User: What is the target, and where does the binder sit?

Model: The target is the chemotaxis protein CheW from an unclassified Spirochaetota bacterium. The binder, a nanobody, is modelled against a patch of strands and neighbouring loops that mixes hydrophobic and acidic side chains. All structures and binding effects here are inferred by computation, not measured.

User: Here is the target: MPVETDINVTANSAQQYVTFIINNEIYGIEVLRVKEIVGMTTITPVPNSEKYLKGVINLRGLVVPVIDLRLKFNLPEKEYDAFTVILIVEHKNSLVGVIVDSVSDVITAKGKLQDVPNFHTSIEREVLKGVLNQDNNLIIILNPDIMLTAKDVESISEFGEDSAVDEEAKEKF

And the starting nanobody: QVQLQESGGGLVQPGGSLRLSCAASGTIRSSLLMGWYRQAPGKERELVASIFSGGYTQYAESVEGRFTISRDNVKNTLYLQMNSLKPEDTAMYYCRDHQRDSWGQGTQVTVSS

Structure prediction before any mutation:
């Protein structure tokens, strides 16, 4: 009888994810959607925005909105520390920064995503792509395309964030 | 796949310094995550230092303030400057590129009087 074939191998690469920690759980975003990983930098607040929309940063002259995933997932706030990073993620045809507790790894998936279990009631189902169970870890895969809502985009547009660009920005430090 | 080759290990007295290099066999573009790891006899491999594509660095508590990771994207080389070395730093040191899932073969660092 035919053995189960691994169709992902015929595509000449398995799907890769950047994995990170939020509130002691492991999450992942497709590696091709992550443009870079930077340390915390000055965030300019956006008025009248959701709490999870922390504001905008200056990334080498680009104004990039930044969200805090703990707040977006309705999890307790955590003081930022030396392990806190911002994942710069492609959101449609622009960028969004995603604050996470720490980056864990870049992994290669050994199988296909499974359906999202209901045990994650604090996480909106639309944000989730699925789950990997790999190497005794449960890894929750996020869909970066819906990280910002239409309301969030409106808040950023009304702010006129280009005026907040700091010409002395030191995004590489 | 990129092949990684570490060098610069050796025998050094406590308080001494070493600089490890990790040369790539092919072009290294900015990887999202690279790091140095070490493994002492009878212990598990542990992370020593990380560098992200944006240049941000992180260190294990045991080496913070003594070790410095850096990356030269032109030379395709990752470095680990190790100062104020202690006997506890004795280990095989490995370079890793997480995005390309590549490990080097390792270079031995021995800190002994």
């Amino acid at each position: 009888m035919p053995v189960e074939t691994d169709i992902n191998v015929t595509a000449n690469s398995a799907q890769q994810y950047v994995t990170f920690i939020i509130n002691n759980e492991i999450y992942g975003i497709e590696v091709l959607r992550v443009k870079e990983i930077v340390g915390m930098t000055t965030i300019t607040p956006v008025p009248n925005s959701e709490k999870y929309l922390k504001g905008v940063i200056n990334l080498r002259g680009l104004v990039v909105p930044v969200i805090d995933l703990r707040l977006k997932f309705n999890l307790p706030e955590k003081e930022y520390d030396a392990f806190t990073v911002i994942l710069i993620v492609e959101h449609k045809n622009s960028l969004v920064g995603v604050i996470v507790d720490s980056v864990s790894d870049v992994i290669t998936a050994k199988g296909k995503l499974q359906d999202v279990p209901n045990f994650h009631t604090s996480i909106e189902r639309e944000v989730l792509k699925g789950v990997l169970n790999q190497d005794n870890n449960l890894i929750i895969i996020l869909n970066p395309d819906i990280m910002l809502t239409a309301k969030d985009v409106e808040s950023i547009s009304e702010f006129g964030e280009d005026s907040a660009v700091d010409e002395e920005a030191k995004e590489k430090f | 796949q990129v092949q990684l080759q570490e060098s610069g290990g050796g025998l050094v007295q406590p308080g001494g310094s070493l600089r490890l290099s990790c040369a790539a066999s092919g072009t290294i573009r900015s990887s999202l995550l690279m790091g140095w790891y070490r493994q002492a006899p009878g212990k598990e491999r542990e992370l020593v230092a990380s560098i992200f594509s944006g240049g941000y660095t992180q260190y294990a508590e045991s080496v913070e303030g003594r070790f410095t990771i850096s990356r030269d994207n032109v030379k395709n080389t990752l470095y680990l400057q190790m100062n104020s070395l202690k006997p506890e730093d004795t280990a095989m040191y490995y370079c890793r590129d997480h995005q390309r899932d590549s490990w080097g073969q390792g270079t031995q660092v021995t800190v002994s009087s």

Does the Q99T variant retain less affinity than this start?

Model: Yes, it is predicted to retain less. Numbering runs sequentially along each chain, with position 99 in the binder's CDR3. Thr99 keeps the backbone hydrogen bond to target Gln16, but binder Gln58 loses its bond to the backbone of target Ala82, which may explain the drop. The start remains the template, meaning the best design so far, on which each step builds.

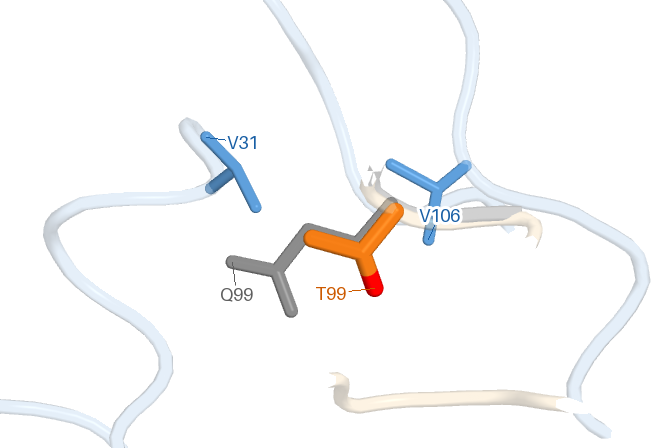
Q99T is shown with the old side chain gray, the new one orange, and target Val31 and Val106 blue. The close-ups each come from a single predicted structure, whose polar contacts are dashed; the discussion ignores those that don't recur across predictions.

User: Is L32I expected to enhance or reduce affinity?

Model: It is expected to reduce it. In CDR1, Leu32 rests against target Val34, Glu36 and Ile37. Isoleucine trades the Glu36 contact for target Val18. Its branch lies closer to the backbone, which may suit this surface less well.

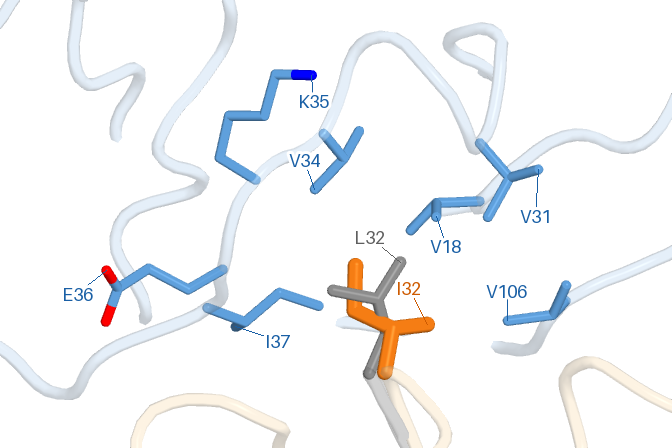
L32I is shown with target Val18, Val34, Glu36 and Ile37.

User: Is S53N worth pursuing for binding?

Model: Not on this template, as predicted binding is about unchanged. Ser53 in CDR2 touches target Glu36 and hydrogen-bonds to the backbone of target Ile37. Asparagine adds a bond to the backbone of target Lys35, and binder Arg96 gains a salt bridge with target Asp105. However, binder Leu32 leaves Glu36, perhaps offsetting the gains. Serine stays.

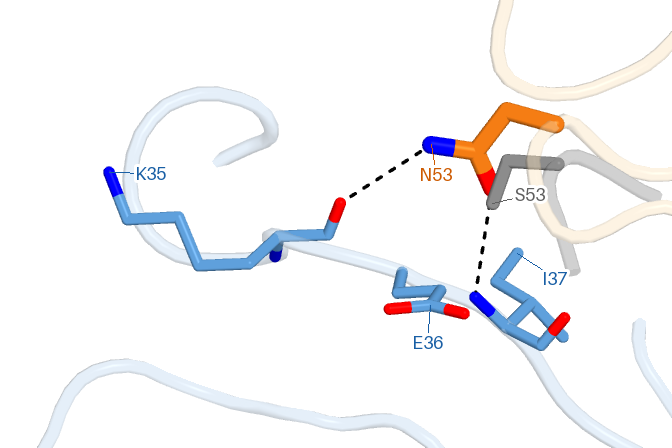
S53N is shown beside target Lys35, Glu36 and Ile37.

User: Would L33I+F52Y+Y56H+H98F bind more weakly than the template, or more strongly?

Model: More strongly, the prediction says, and it becomes the template. Binder residue 33 moves from target Asp105 to Ile37 and Val106, a more natural setting for a hydrocarbon side chain. Tyr52 keeps phenylalanine's contacts with target Ile37, Val85 and Val103, while His56 retains target Gly39 and Ala82 but leaves Val85. Phe98 lies against Asp105 and Val106, giving up histidine's hydrogen bond to Asp105, which now pairs with binder Arg96. Binder Ser53 loses target Glu36, and Gln58 its bond to Ala82. No single substitution can be credited.

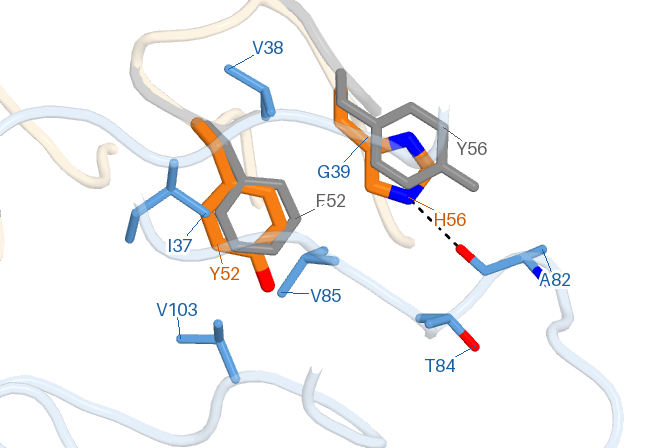
Y56H and F52Y are shown with target Ile37, Gly39, Ala82, Val85 and Val103.

User: Following R96W, how does the binder compare with the template?

Model: It is predicted to bind far worse. Tryptophan cannot replace the salt bridge to target Asp105 and finds no lasting contact of its own. Although binder Gln99 picks up target Val106, the lost charge pair appears to matter much more.

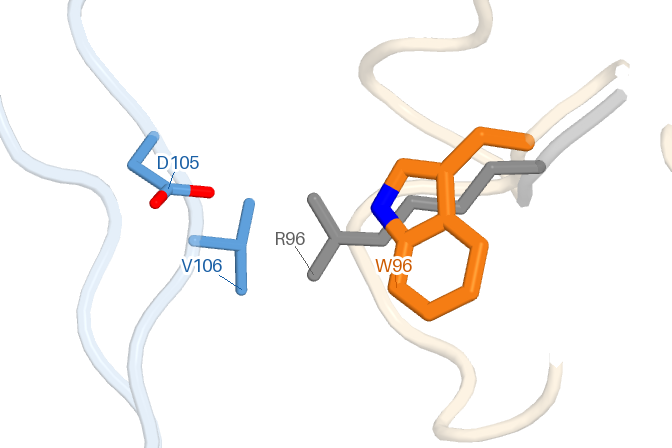
R96W is shown near target Asp105 and Val106.

User: How would you rate Q99T on the present template?

Model: Most likely neutral, by the prediction, so Gln99 stays. Threonine loses a contact with target Val31, but the bond to target Gln16 survives, since it uses the binder's backbone. The same substitution was unfavourable earlier, so its cost seems to depend on context.

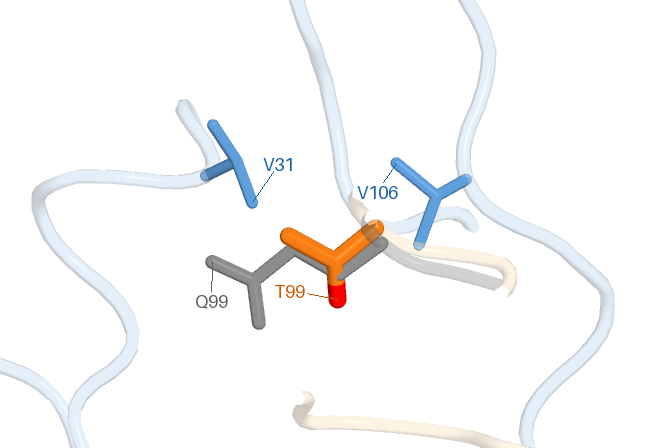
Q99T is shown near target Val31 and Val106.

User: Does Y52Q retain less affinity than the template?

Model: Yes, far less is predicted. Glutamine still reaches target Ile37 and Val103 but loses Val85, and binder Leu32 comes off Ile37. A flexible polar chain probably covers this hydrophobic patch less well than a ring.

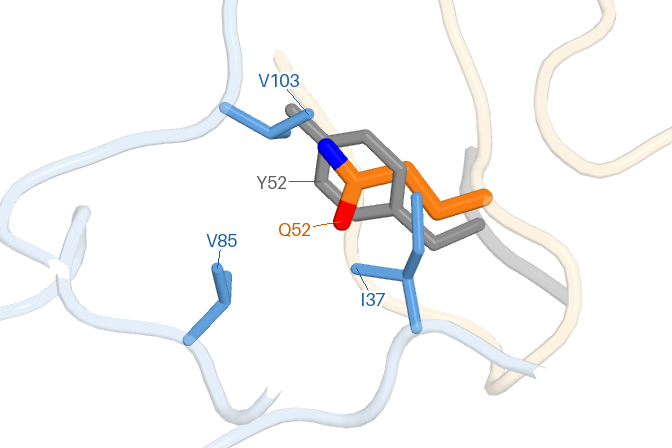
Y52Q is shown against target Ile37, Val85 and Val103.

User: Is S30D+S53N+R100Y expected to raise or lower affinity?

Model: It is expected to raise it, and all three enter the template. Asn53 keeps the bond to the backbone of target Ile37, adds one to that of Lys35, and touches Glu36. Meanwhile, binder Leu32 loses Glu36 and Ile37, and Tyr52 loses target Val85. Binder positions 30 and 100 have no persistent target contact before or after. Since S53N alone was neutral on an earlier template, the source of the gain is unresolved.

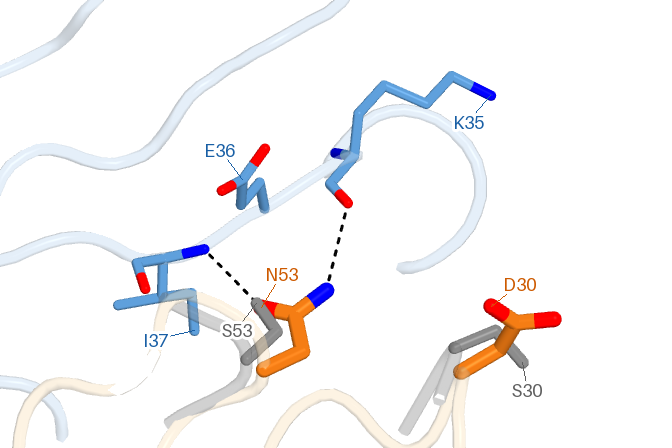
S53N and S30D are shown with target Lys35, Glu36 and Ile37.

User: Is I33R+G54R+Q58Y worth pursuing?

Model: No, predicted binding is far worse, and the variant cannot be placed reliably on the target. In the template, Ile33 touches target Ile37, Gly54 pairs with it backbone to backbone, and Gln58 bonds to the backbone of target Ala82 and Phe83. Larger side chains might crowd these close contacts, but their individual effects are unknown.

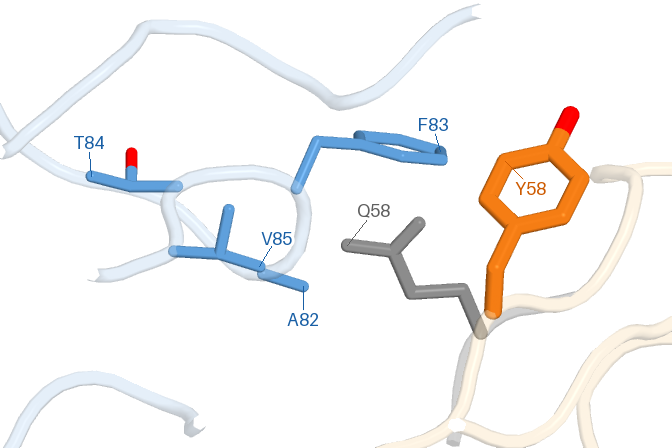
Q58Y is laid onto the earlier design's pose beside target Ala82, Phe83, Thr84 and Val85.

User: Would Y52L+H56Y+Q99T be a weaker or stronger binder?

Model: Much weaker, as modelled. Leu52 contacts target Ile37 and Val85, where tyrosine contacts Ile37 and Val103. Tyr56 keeps histidine's contacts and adds packing against target Ala82, Thr99 loses target Val31, and binder Ile33 gains Val103. Losing the ring at 52 is a plausible cause, though this step does not isolate it.

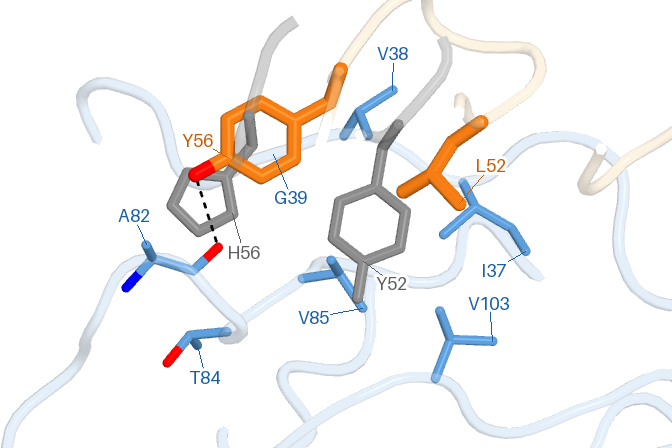
H56Y and Y52L are shown with target Ile37, Gly39, Ala82, Val85 and Val103.

User: After I33V+Y59F+F98S, how does binding compare with the template's?

Model: It is computed to be worse. Val33 touches target Val106 instead of Ile37. Ser98 keeps Val106 and hydrogen-bonds to target Asp105, while binder Gln99 loses target Val31. Neither residue at binder position 59 engages the target steadily. The smaller side chains at 33 and 98 may bury too little surface.

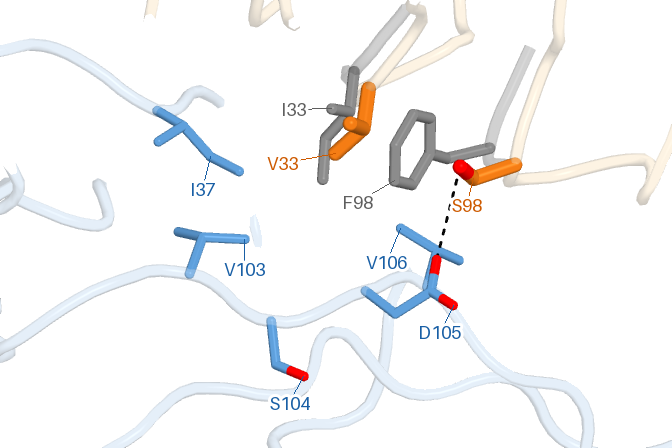
F98S and I33V are shown with target Ile37, Asp105 and Val106.

User: Rate Y52W+G55S+Y59H as a change to binding.

Model: Very harmful, according to the prediction, with no trustworthy bound arrangement to inspect. In the template, Tyr52 sits on target Ile37 and Val103, Gly55 only grazes Ile37, and Tyr59 has no stable contact. Tryptophan may be too bulky, or the loop may need glycine's flexibility, but both ideas are conjecture.

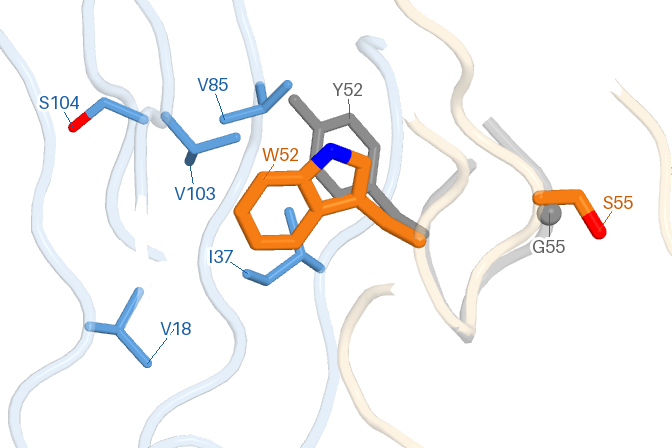
Y52W and G55S are shown with target Ile37, Val85 and Val103.

User: Does F98Y retain less affinity than the template?

Model: No, it is predicted to retain about the same. Either ring lies against target Asp105 and Val106, and the added hydroxyl gains no hydrogen bond to the target. Phe98 stays.

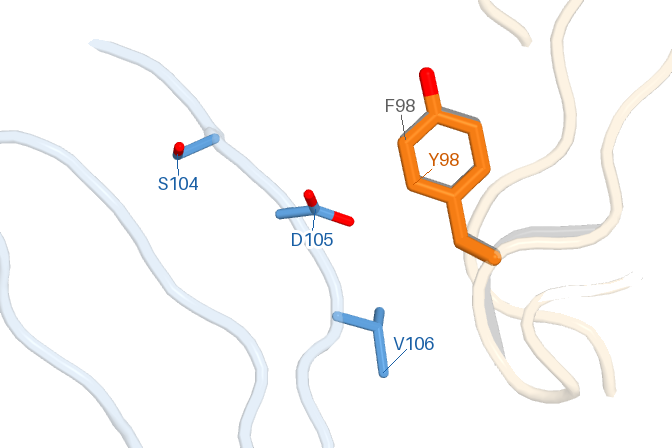
F98Y is shown beside target Ser104, Asp105 and Val106.

User: Should L32Y+Y52S+Y59L+R96A enhance or reduce affinity?

Model: A large reduction is expected. The binder shifts, with Tyr32 touching target Val18, Val31 and Val34 and bonding to the backbone of Val31 and Val34. Ser52 bonds to the backbone of target Ile37 but loses Val103, Leu59 remains unengaged, and Ala96 forfeits the salt bridge to target Asp105. The new hydrogen bonds apparently cannot make up for the missing ring and charge.

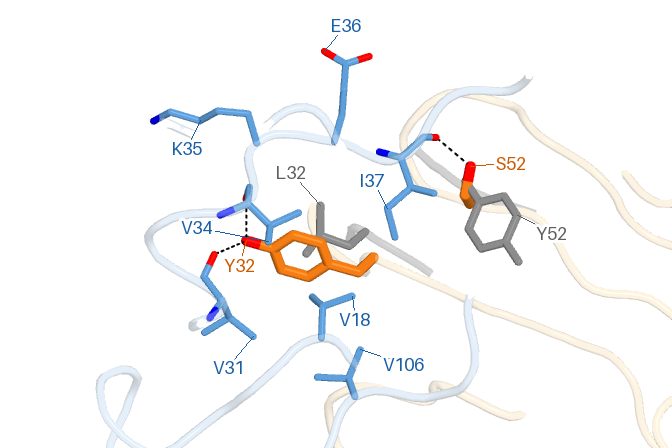
L32Y and Y52S are shown with target Val18, Val31, Val34 and Ile37.

User: Is G54S worth pursuing for binding?

Model: Yes, it is predicted to bind better and becomes the template. Like glycine, Ser54 hydrogen-bonds to the backbone of target Ile37, and it also touches Glu36 and Val38. Binder Leu32 regains Ile37, while His56 gains Val38 and loses its bond to target Ala82. A small side chain seems to fill spare room along the strand.

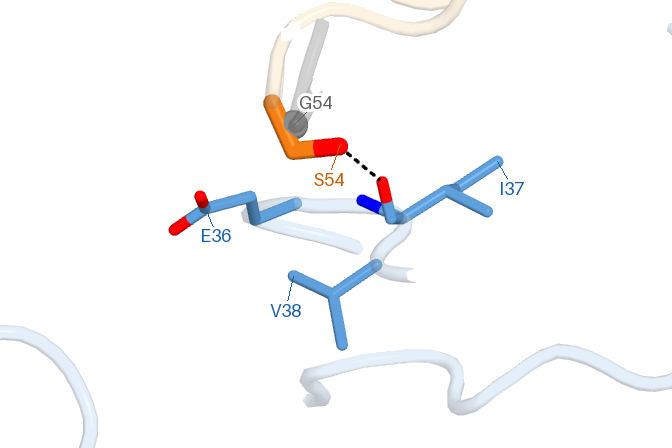
G54S is shown alongside target Glu36, Ile37 and Val38.

User: Would L32I+S54I+Y59R+F98N weaken or strengthen binding?

Model: It is predicted to weaken it greatly. Ile54 keeps target Glu36 but loses Val38 and the bond to Ile37, the binder moves, and its Asn53 comes off Glu36. Ile32 again trades Glu36 for target Val18. Asn98 bonds to target Asp105 in place of ring packing, and Arg59, like tyrosine, only brushes target Phe83. A disturbed fit along the strand may contribute, but the causes cannot be separated.

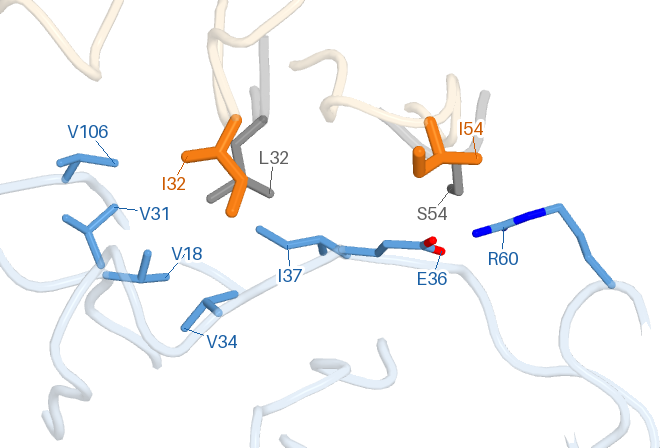
L32I and S54I are shown with target Val18, Val34, Glu36 and Ile37.

User: Following Y52T, how does the binder compare with the template?

Model: Its modelled binding is worse. Threonine touches target Ile37 and bonds to its backbone but no longer reaches Val103. Binder Leu32 also loses Ile37, and His56 loses target Val38. The added bond seems a poor exchange for that packing.

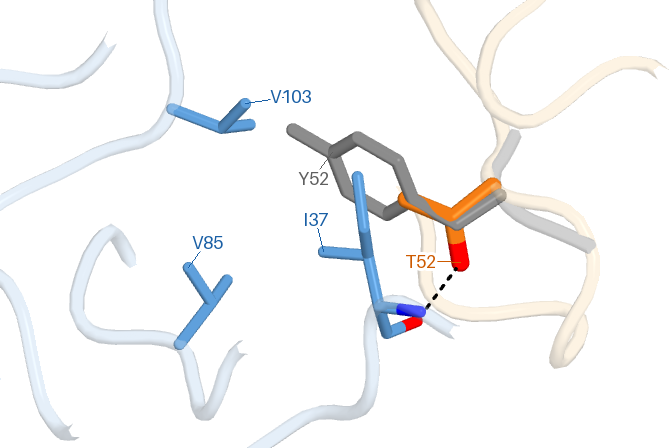
Y52T is shown against target Ile37, Val85 and Val103.

User: How would you rate Y52R?

Model: Very harmful to predicted binding. Arginine keeps only target Ile37, the binder is displaced, and its Leu32 and His56 lose target Ile37 and Val38, respectively. A charged group is probably ill suited to this hydrophobic patch.

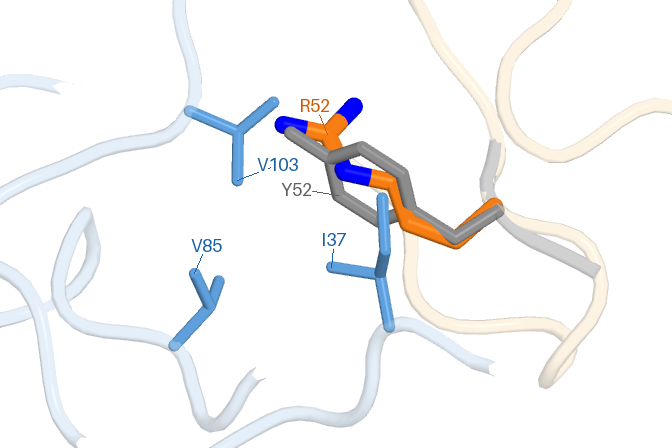
Y52R is shown with target Ile37, Val85 and Val103.

User: Which design is best overall?

Model: The template from the G54S step, which carries S30D+L33I+F52Y+S53N+G54S+Y56H+H98F+R100Y. It is predicted to bind far better than the start, and its interface is modelled with confidence.

Its sequence is: QVQLQESGGGLVQPGGSLRLSCAASGTIRDSLIMGWYRQAPGKERELVASIYNSGHTQYAESVEGRFTISRDNVKNTLYLQMNSLKPEDTAMYYCRDFQYDSWGQGTQVTVSS

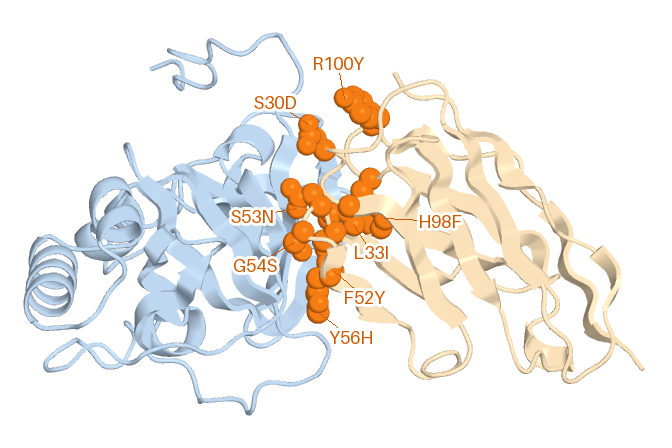
The final complex is shown with the target pale blue, the binder pale orange, and side chains that differ from the start as orange spheres.

User: What does this target want from a binder?

Model: The predictions most clearly favor a tyrosine-sized aromatic ring at binder position 52, over target Ile37 and Val103, and arginine at 96, paired with target Asp105. Along the target strand from Lys35 to Val38, they favor compact hydrogen-bonding residues: serine at binder position 54 and, less certainly, asparagine at 53. Leucine is preferred to isoleucine at 32, and phenylalanine or tyrosine serves at 98, against target Asp105 and Val106.

Binder Ile33, His56 and Gln58 extend the interface, though they are varied only in combinations, and the backbone of Gln99 holds target Gln16. The predictions argue against small or flexible polar residues at 52, removing the charge at 96 and, more tentatively, bulk at 54. Extra hydrogen bonds alone do not reliably improve computed binding, especially when they cost hydrophobic packing.